The target is a bacterial thiol-disulfide isomerase of the thioredoxin family. Its binding site combines a patch of loops and helix, rich in alanine and methionine, with positively charged side chains at its edges.

Target sequence: MKNVKVYGPGCKRCDTTADMVKETAARLGIAVEVEKVTDAKSIAMAGVMSTPGISIDGKLVHAGGLPEGSKLEGWLSA

Starting minibinder, 69 residues: SIREFKRVLKRLEEKVKKFPSVENIKLYEKAKKRGYKDIEESGGEEEVIEDIIIILGGLIERIEEEANN

Predicted starting complex, target first:
């Protein structure tokens, strides 16, 4: 099971990103737990300088805008 | 708005001047550069500006918390 965090202050793009992660993981047959991190201090402490941000098992893989679906597949499959 | 972004960025700058570590200076420079880049790439979209303002506020809080340790 992979632990995925989606960073953002509760914007629509952040919600969309979380949905993309869940949908992609389901299609790939990968078990995930998705947490939305909305607290501004927590976002800053994670080193996220642009939202939405995505971390997978503690590693920040994406920051800024909606991720490309193919890249998201790659990060979840890695 | 861009005016609010610049105001909060100045608050972050003032906080970094009060607590001038190498780490804080790097955080300020990265946040400033990324904020302007994101605003330019979005064409000034207000949601993008608001998200950047929140990130800057989080950095101010981070610096304040580290200063109190």
């Amino acid at each position: 099971m992979k632990n995925v965090k989606v960073y953002g202050p509760g914007c629509k793009r952040c919600d969309t990103t979380a949905d993309m992660v869940k949908e992609t993981a389901a299609r790939l047959g990968i078990a995930v737990e998705v947490e939305k991190v909305t607290d501004a201090k927590s976002i800053a402490m994670a080193g996220v300088m642009s939202t939405p941000g995505i971390s997978i098992d503690g590693k920040l893989v994406h920051a800024g805008g909606l991720p490309e679906g193919s890249k998201l597949e790659g990060w979840l499959s890695a | 708005s861009i005016r609010e972004f610049k105001r909060v960025l100045k608050r972050l700058e003032e906080k970094v001047k009060k607590f001038p570590s190498v780490e804080n200076i790097k955080l300020y420079e990265k946040a400033k550069k990324r904020g302007y880049k994101d605003i330019e790439e979005s064409g000034g979209e207000e949601e993008v500006i608001e998200d950047i303002i929140i990130i800057l506020g989080g950095l101010i809080e981070r610096i304040e918390e580290e200063a109190n340790n």

All structures here are modeled, and every effect on binding is a computed estimate that no experiment has checked.

At the start, the binder's helix 3 supplies most of the interface, running from target P9, C11 and R13, past M49, to K41, A44 and M45. Helix 2 adds binder R34 and D38 beside target S50. Each variant is made from the baseline, meaning the best design so far, and compared with it.

Q: What comes of R34→Q in helix 2 together with D51→E in helix 3?

A: The variant ranks about the same, so the baseline stays. Binder Q34 still rests against target M49 and S50 but loses arginine's hydrogen bond to the A63 backbone. Binder E51 keeps aspartate's contacts with target P9, R13 and T51, and its extra methylene reaches C11. A loss and a gain may cancel, or both may matter little.

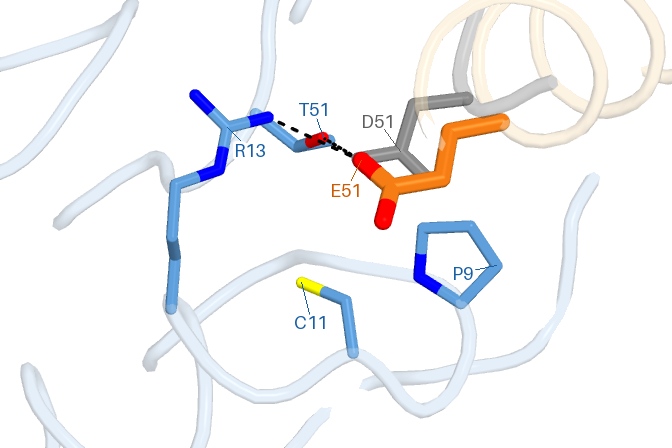
D51→E beside target P9, C11, R13 and T51, with the old side chain gray, the new one orange and target residues blue. The close-ups each come from a single predicted structure, whose polar contacts are dashed; the text counts only contacts that most of the models share.

Q: How do E61→L and E65→D, toward the end of helix 3, affect the design?

A: They are expected to help, and both enter the baseline. Both positions lie against target K41 before and after, and binder D65 preserves the salt bridge to it. Leucine may suit the hydrocarbon stem of the lysine while one acid pairs with its tip, though neither edit is tested alone.

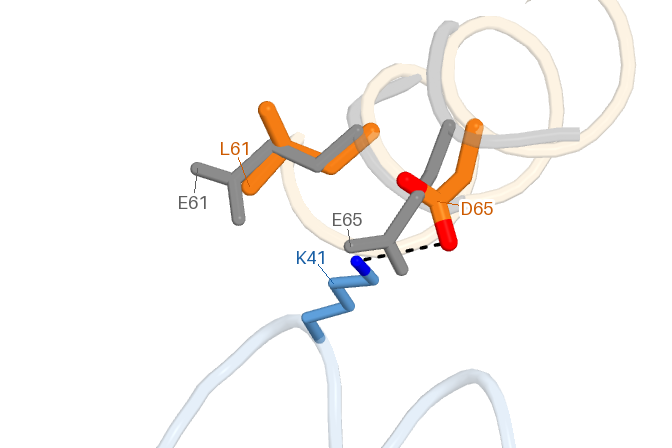
E61→L and E65→D next to target K41.

Q: What happens with D38→N in helix 2, plus V48→E and G58→W in helix 3?

A: This variant ranks far worse and is dropped. It has no reliably modeled pose, so its contacts are unknown. In the baseline, binder D38 hydrogen-bonds to target S50, binder V48 grazes target R13, and binder G58 skims target A40, K41 and A44. Tryptophan plausibly cannot fit where glycine sits, but the other edits may contribute.

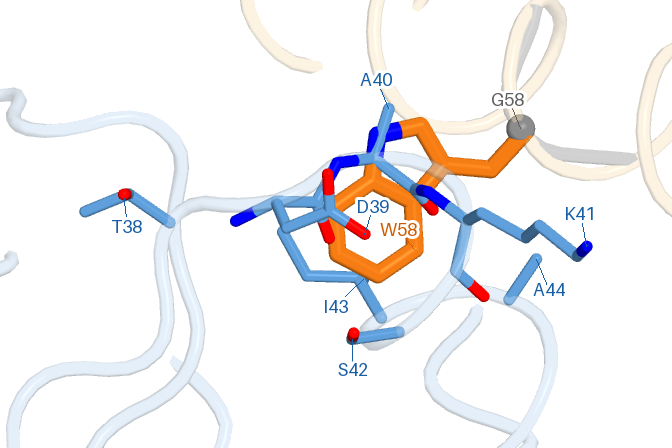
G58→W laid onto the earlier design's pose, near target A40, K41 and A44.

Q: Where does the helix 3 combination D51→E, I54→V and L59→Y rank?

A: It ranks better, and all three edits carry forward. Binder E51 again adds target C11, and the smaller V54 still covers target P9 and A40. Binder Y59 keeps leucine's contacts with target A44 and M49, while also touching V48 and hydrogen-bonding to its backbone. Elsewhere, binder K30 now meets target M49, and binder R62 settles against target A44. Tyrosine's ring and hydroxyl seem suited to a nonpolar patch edged by backbone, although the gain belongs to the group.

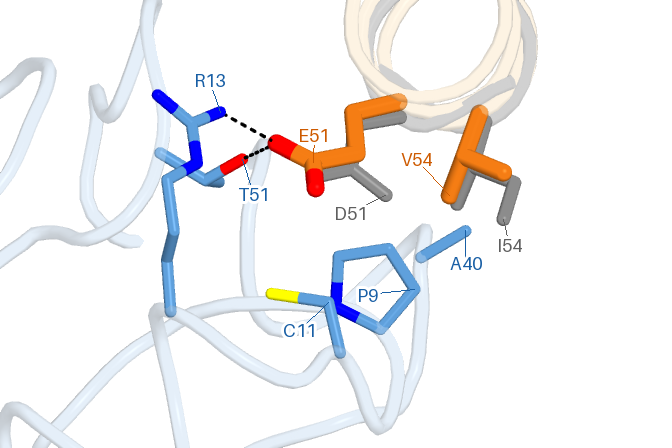
D51→E and I54→V with target P9, C11, R13, A40 and T51.

Q: What does R62→Q in helix 3 do alone?

A: It makes a far poorer predicted binder and is not kept. Binder R62 lies along target A44 and M45 and hydrogen-bonds to the A44 backbone, whereas glutamine only brushes those residues. Arginine's length probably lets it cover this nonpolar surface and still donate a hydrogen bond.

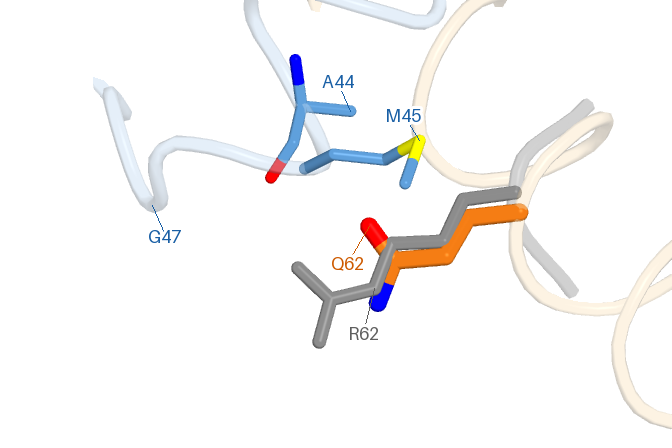
R62→Q near target A44, M45 and G47.

Q: And if R62→Q is paired with E50→R, also in helix 3?

A: The pair ranks far worse, leaving the baseline in place. Binder position 50 has no lasting target contact with either charge, and Q62 again gives up arginine's hold on target A44 and M45. Binder E47 gains a hydrogen bond to the target K12 backbone, while binder L61 leaves target K41. The edit at 62 is probably enough to explain the drop.

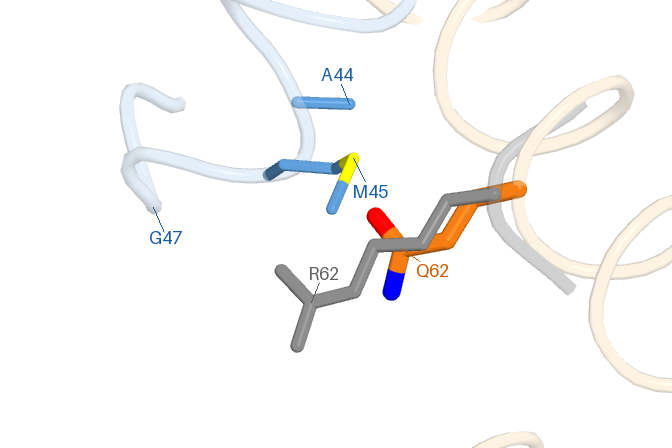
R62→Q in this variant, with target A44, M45 and G47.

Q: How does the design respond to R34→Q with R62→Q?

A: These edits are expected to hurt greatly, and neither is retained. Two hydrogen bonds to the target backbone disappear, one to A63 and one to A44, although binder Q34 stays against target M49 and S50. Since R62→Q is so costly alone, the share due to R34→Q is unclear.

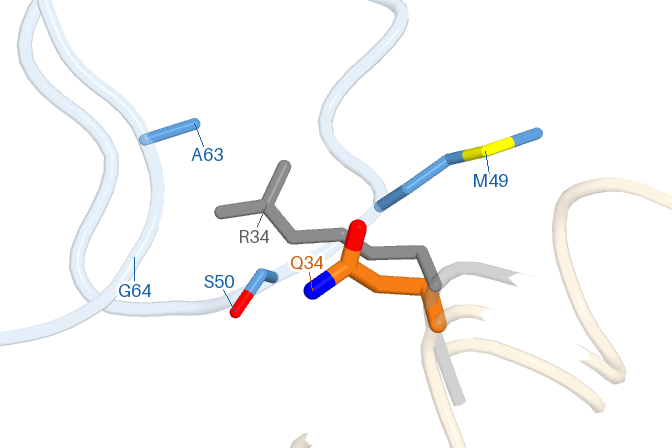
R34→Q beside target M49, S50, A63 and G64.

Q: What follows from E50→R and E66→D in helix 3?

A: The ranking is essentially unchanged, and so the baseline stands. Neither binder position engages the target steadily, before or after. That may be why a charge reversal and a shortened acid are tolerated.

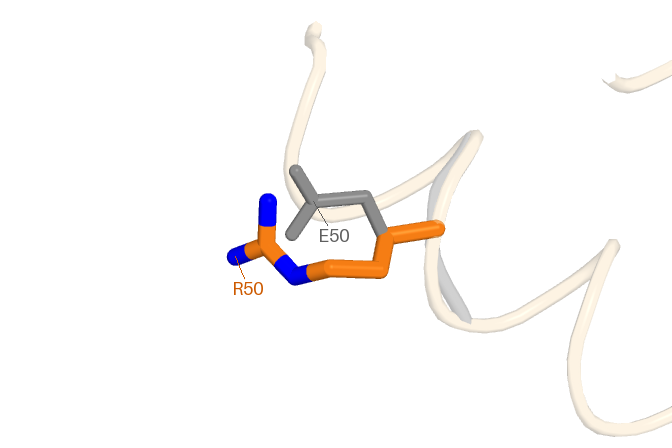
E50→R, with no target residue close enough to draw.

Q: What is the effect of K30→R in helix 2?

A: Predicted binding is about level, and lysine stays. Either side chain leans on target M49, suggesting that both long stems serve similarly there. Binder D65 loses its packing against target K41 without an evident cost.

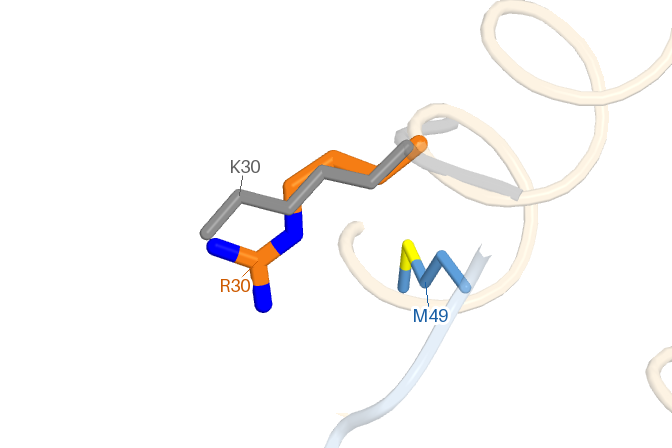
K30→R next to target M49.

Q: How does Y59→S in helix 3 compare with the baseline?

A: It ranks worse and is set aside. Binder Y59 covers target A44, V48 and M49 and bonds to the V48 backbone, while serine scarcely reaches A44 and M49. Serine also has a hydroxyl, but apparently the ring is needed to fill the space and carry that group to the target.

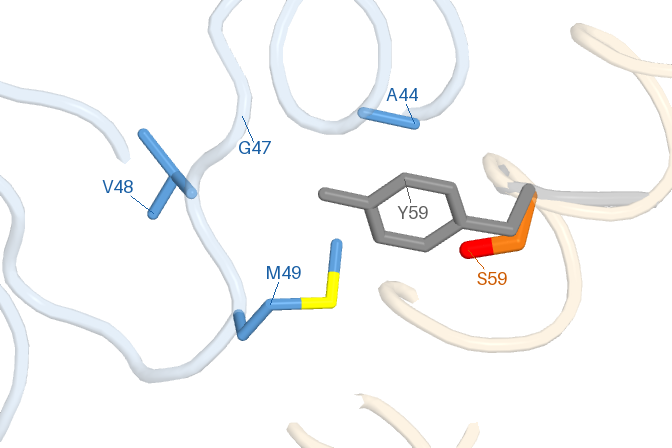
Y59→S among target A44, G47, V48 and M49.

Q: What about G58→F combined with R62→T, both in helix 3?

A: The result is a far poorer predicted binder, which is discarded. No dependable pose emerges. The edits remove the arginine that bonds to target A44 and put a ring where binder G58 lies close to target A40, K41 and A44. Both variants with a bulky residue at 58 lack a clear pose, which suggests crowding, but neither isolates that edit.

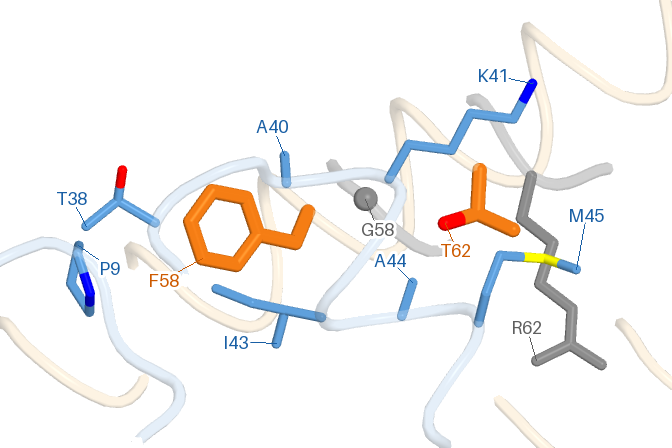
G58→F and R62→T near target A40, K41, A44 and M45.

Q: How does I52→A in helix 3 fare?

A: It ranks better and becomes the baseline. Neither isoleucine nor alanine makes steady contact with the target here, so the contacts do not explain the gain. Alanine favors helices, and an effect on the binder's own fold is one possibility.

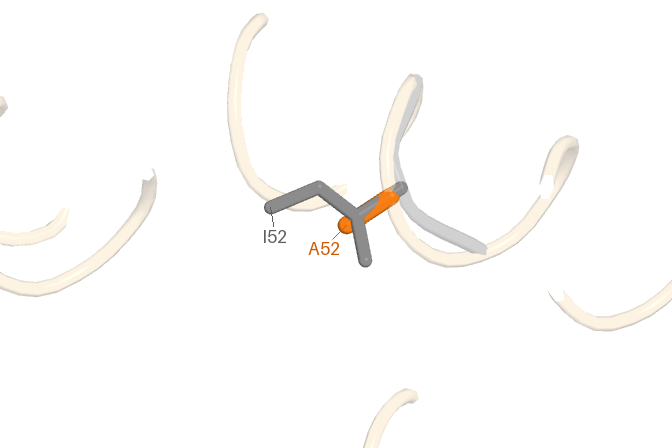
I52→A, with no target residue near enough to appear.

Q: What does R62→Q do on the baseline carrying A52?

A: It is again expected to hurt greatly, so arginine remains. This time binder Q62 touches target M45 and hydrogen-bonds to its backbone, but arginine's packing and bond with target A44 are gone. A bond to the neighboring residue appears to be no substitute.

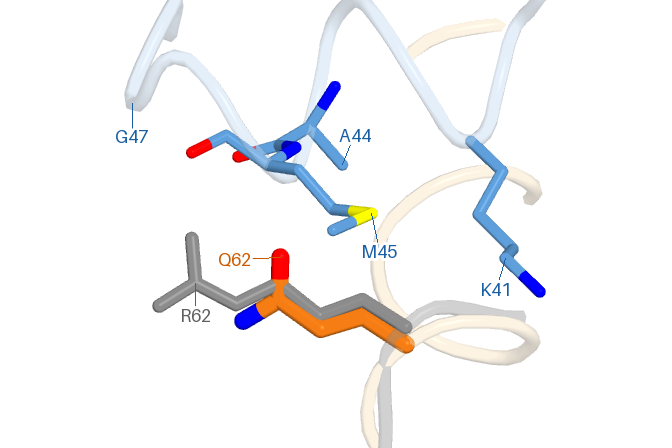
R62→Q with target K41, A44, M45 and G47.

Q: Where do E47→K and Y59→L, both in helix 3, leave the design?

A: It ranks worse, and the baseline holds. Binder E47 only grazes target C11, K12 and R13, and lysine makes no steady contact. Binder L59 loses the bond to the target V48 backbone and only skims A44 and M49. Binder R34 also leaves target M49, and binder E51 loses its bond to target T51. New contacts, from binder A31 to target M49 and from binder R62 to the target M45 backbone, do not compensate. Losing tyrosine and adding a positive charge near basic target residues could both matter.

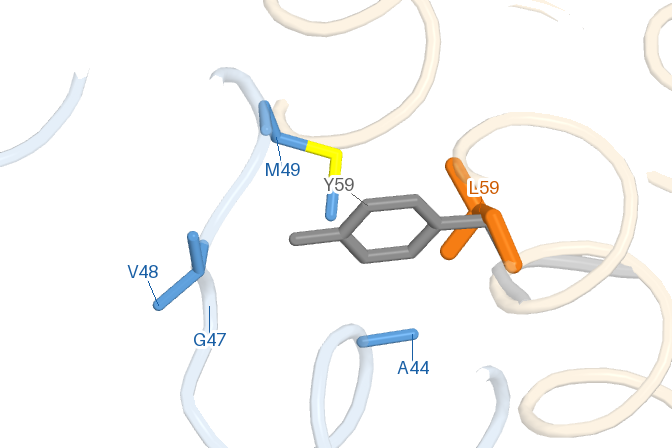
Y59→L beside target A44, G47, V48 and M49.

Q: What is predicted for Y59→W with E66→L in helix 3?

A: The variant ranks far worse and is not adopted. Binder W59 contacts target A44, G47 and M49 but lacks tyrosine's bond to the V48 backbone. Binder L66 loses a faint contact with target M45, while binder E47 gains one with target C11. A larger ring seems unable to replace a well-placed hydroxyl, though E66→L may share the blame.

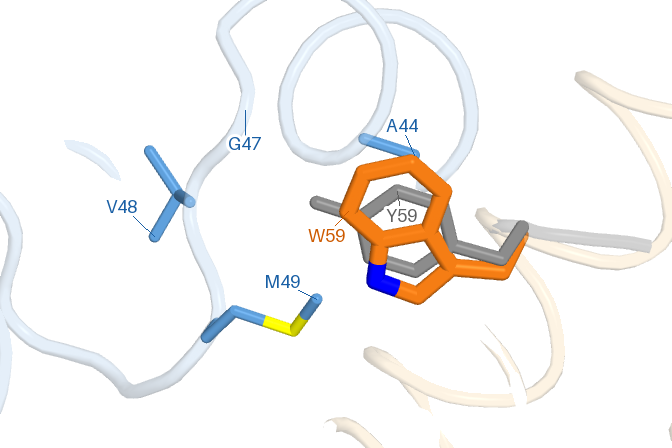
Y59→W among target A44, G47, V48 and M49.

Q: How do R34→Q, E51→N and Y59→L perform together?

A: They give a poorer predicted binder, and none carries forward. Binder Q34 keeps only target S50. Neutral binder N51 retains target P9 and T51 but loses C11 and the R13 salt bridge. Binder L59 touches target A44 and M49 without bonding to V48. Binder E45 and E47 now pair with target R13, and E47 meets target C11, but this apparently cannot offset the combined losses.

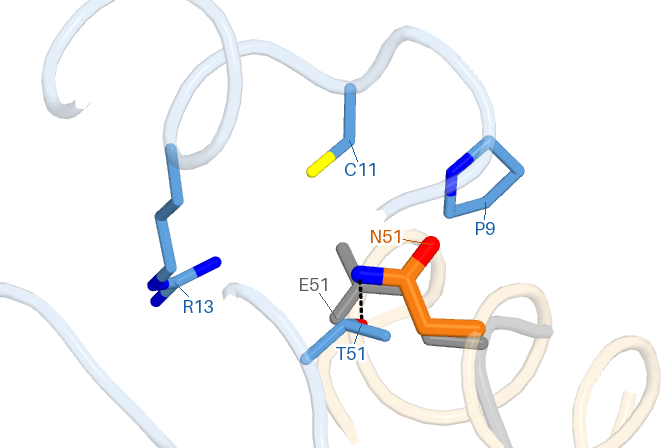
E51→N near target P9, C11, R13 and T51.

Q: What happens when R34→Q accompanies D65→E?

A: The pair is expected to hurt and is left behind. Binder E65 keeps the salt bridge to target K41 and adds packing there, while binder Q34 keeps target M49 and S50 but loses the A63 backbone bond. That bond is a plausible cause, yet R34→Q with D51→E ranks level with the starting design, so its importance is uncertain.

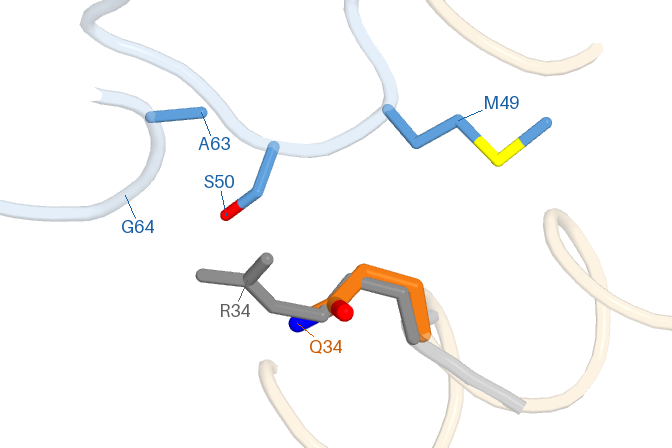
R34→Q with target M49, S50, A63 and G64.

Q: What does E47→F in helix 3 bring?

A: It ranks worse, so glutamate stays. Binder F47 lies against target R13, where glutamate only brushes target C11, K12 and R13. Closer contact need not be favorable: an acid may suit this positively charged edge even without a steady salt bridge.

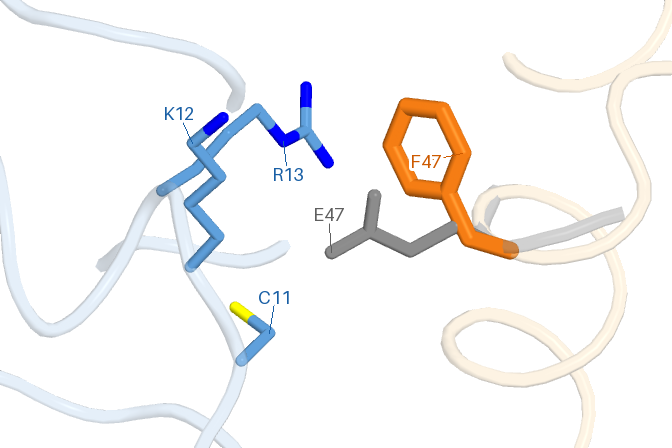
E47→F beside target C11, K12 and R13.

Q: How does the helix 3 set G57→R, Y59→L and L61→E compare?

A: It is a far poorer predicted binder, and the baseline is retained. Binder position 57 has no steady target contact either way. Binder L59 keeps target A44 and M49 but loses the V48 backbone bond. Binder E61 still touches target K41, but sits near the like charge of target D39. Binder R62 also loses its packing on target A44, while binder E47 gains target C11. Repulsion and lost contacts may add up, though no single cause is isolated.

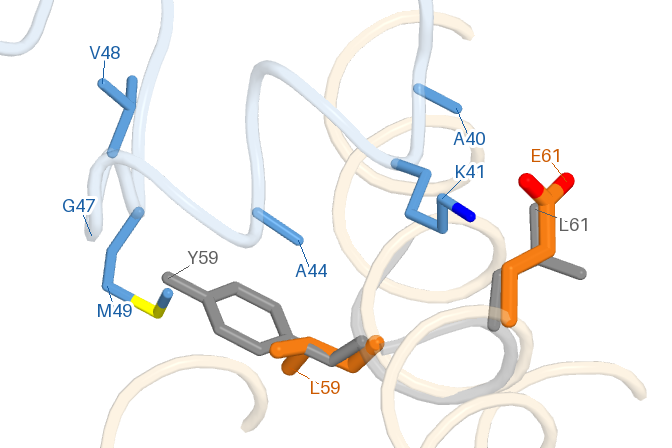
Y59→L and L61→E near target K41, A44, V48 and M49.

The best design overall carries D51→E, I52→A, I54→V, L59→Y, E61→L and E65→D. It ranks far better than the start, and its interface is predicted with confidence.

Final sequence: SIREFKRVLKRLEEKVKKFPSVENIKLYEKAKKRGYKDIEESGGEEEVIEEAIVILGGYILRIEDEANN

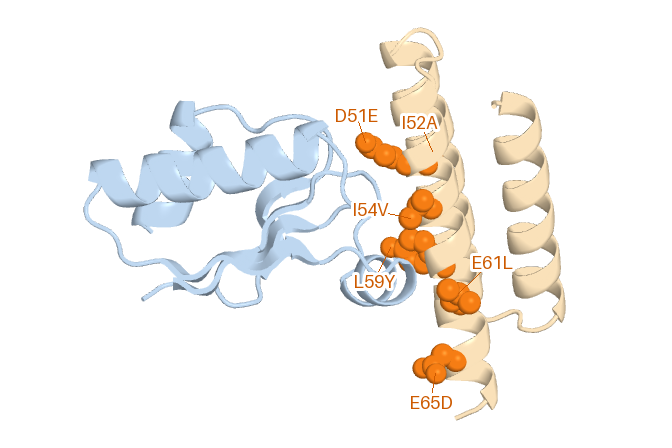
The whole final complex, with the target pale blue, the binder pale orange and side chains that differ from the start as orange spheres.

Against this target, the predictions favor a helix that covers the nonpolar patch at target A44, M45 and M49 while hydrogen-bonding to the nearby backbone. The clearest preferences are arginine at binder position 62, bonding to target A44, and tyrosine at binder position 59, bonding to target V48. Aliphatic binder V54 and I55 extend the packing over target P9, A40 and M49 through T51.

At the basic edges, combined edits point to an acid at binder 51 for target R13, and to leucine at binder 61 with aspartate at 65 for target K41. In helix 2, either lysine or arginine at binder 30 covers target M49, while binder R34 and D38 bond to target A63 and S50, though their separate worth is untested.

The predictions disfavor glutamine at binder 62, serine at 59 and phenylalanine at 47. With less certainty, since the edits come in groups, they also argue against leucine or tryptophan at 59, lysine at 47, an acid at 61 and a bulky ring in place of G58.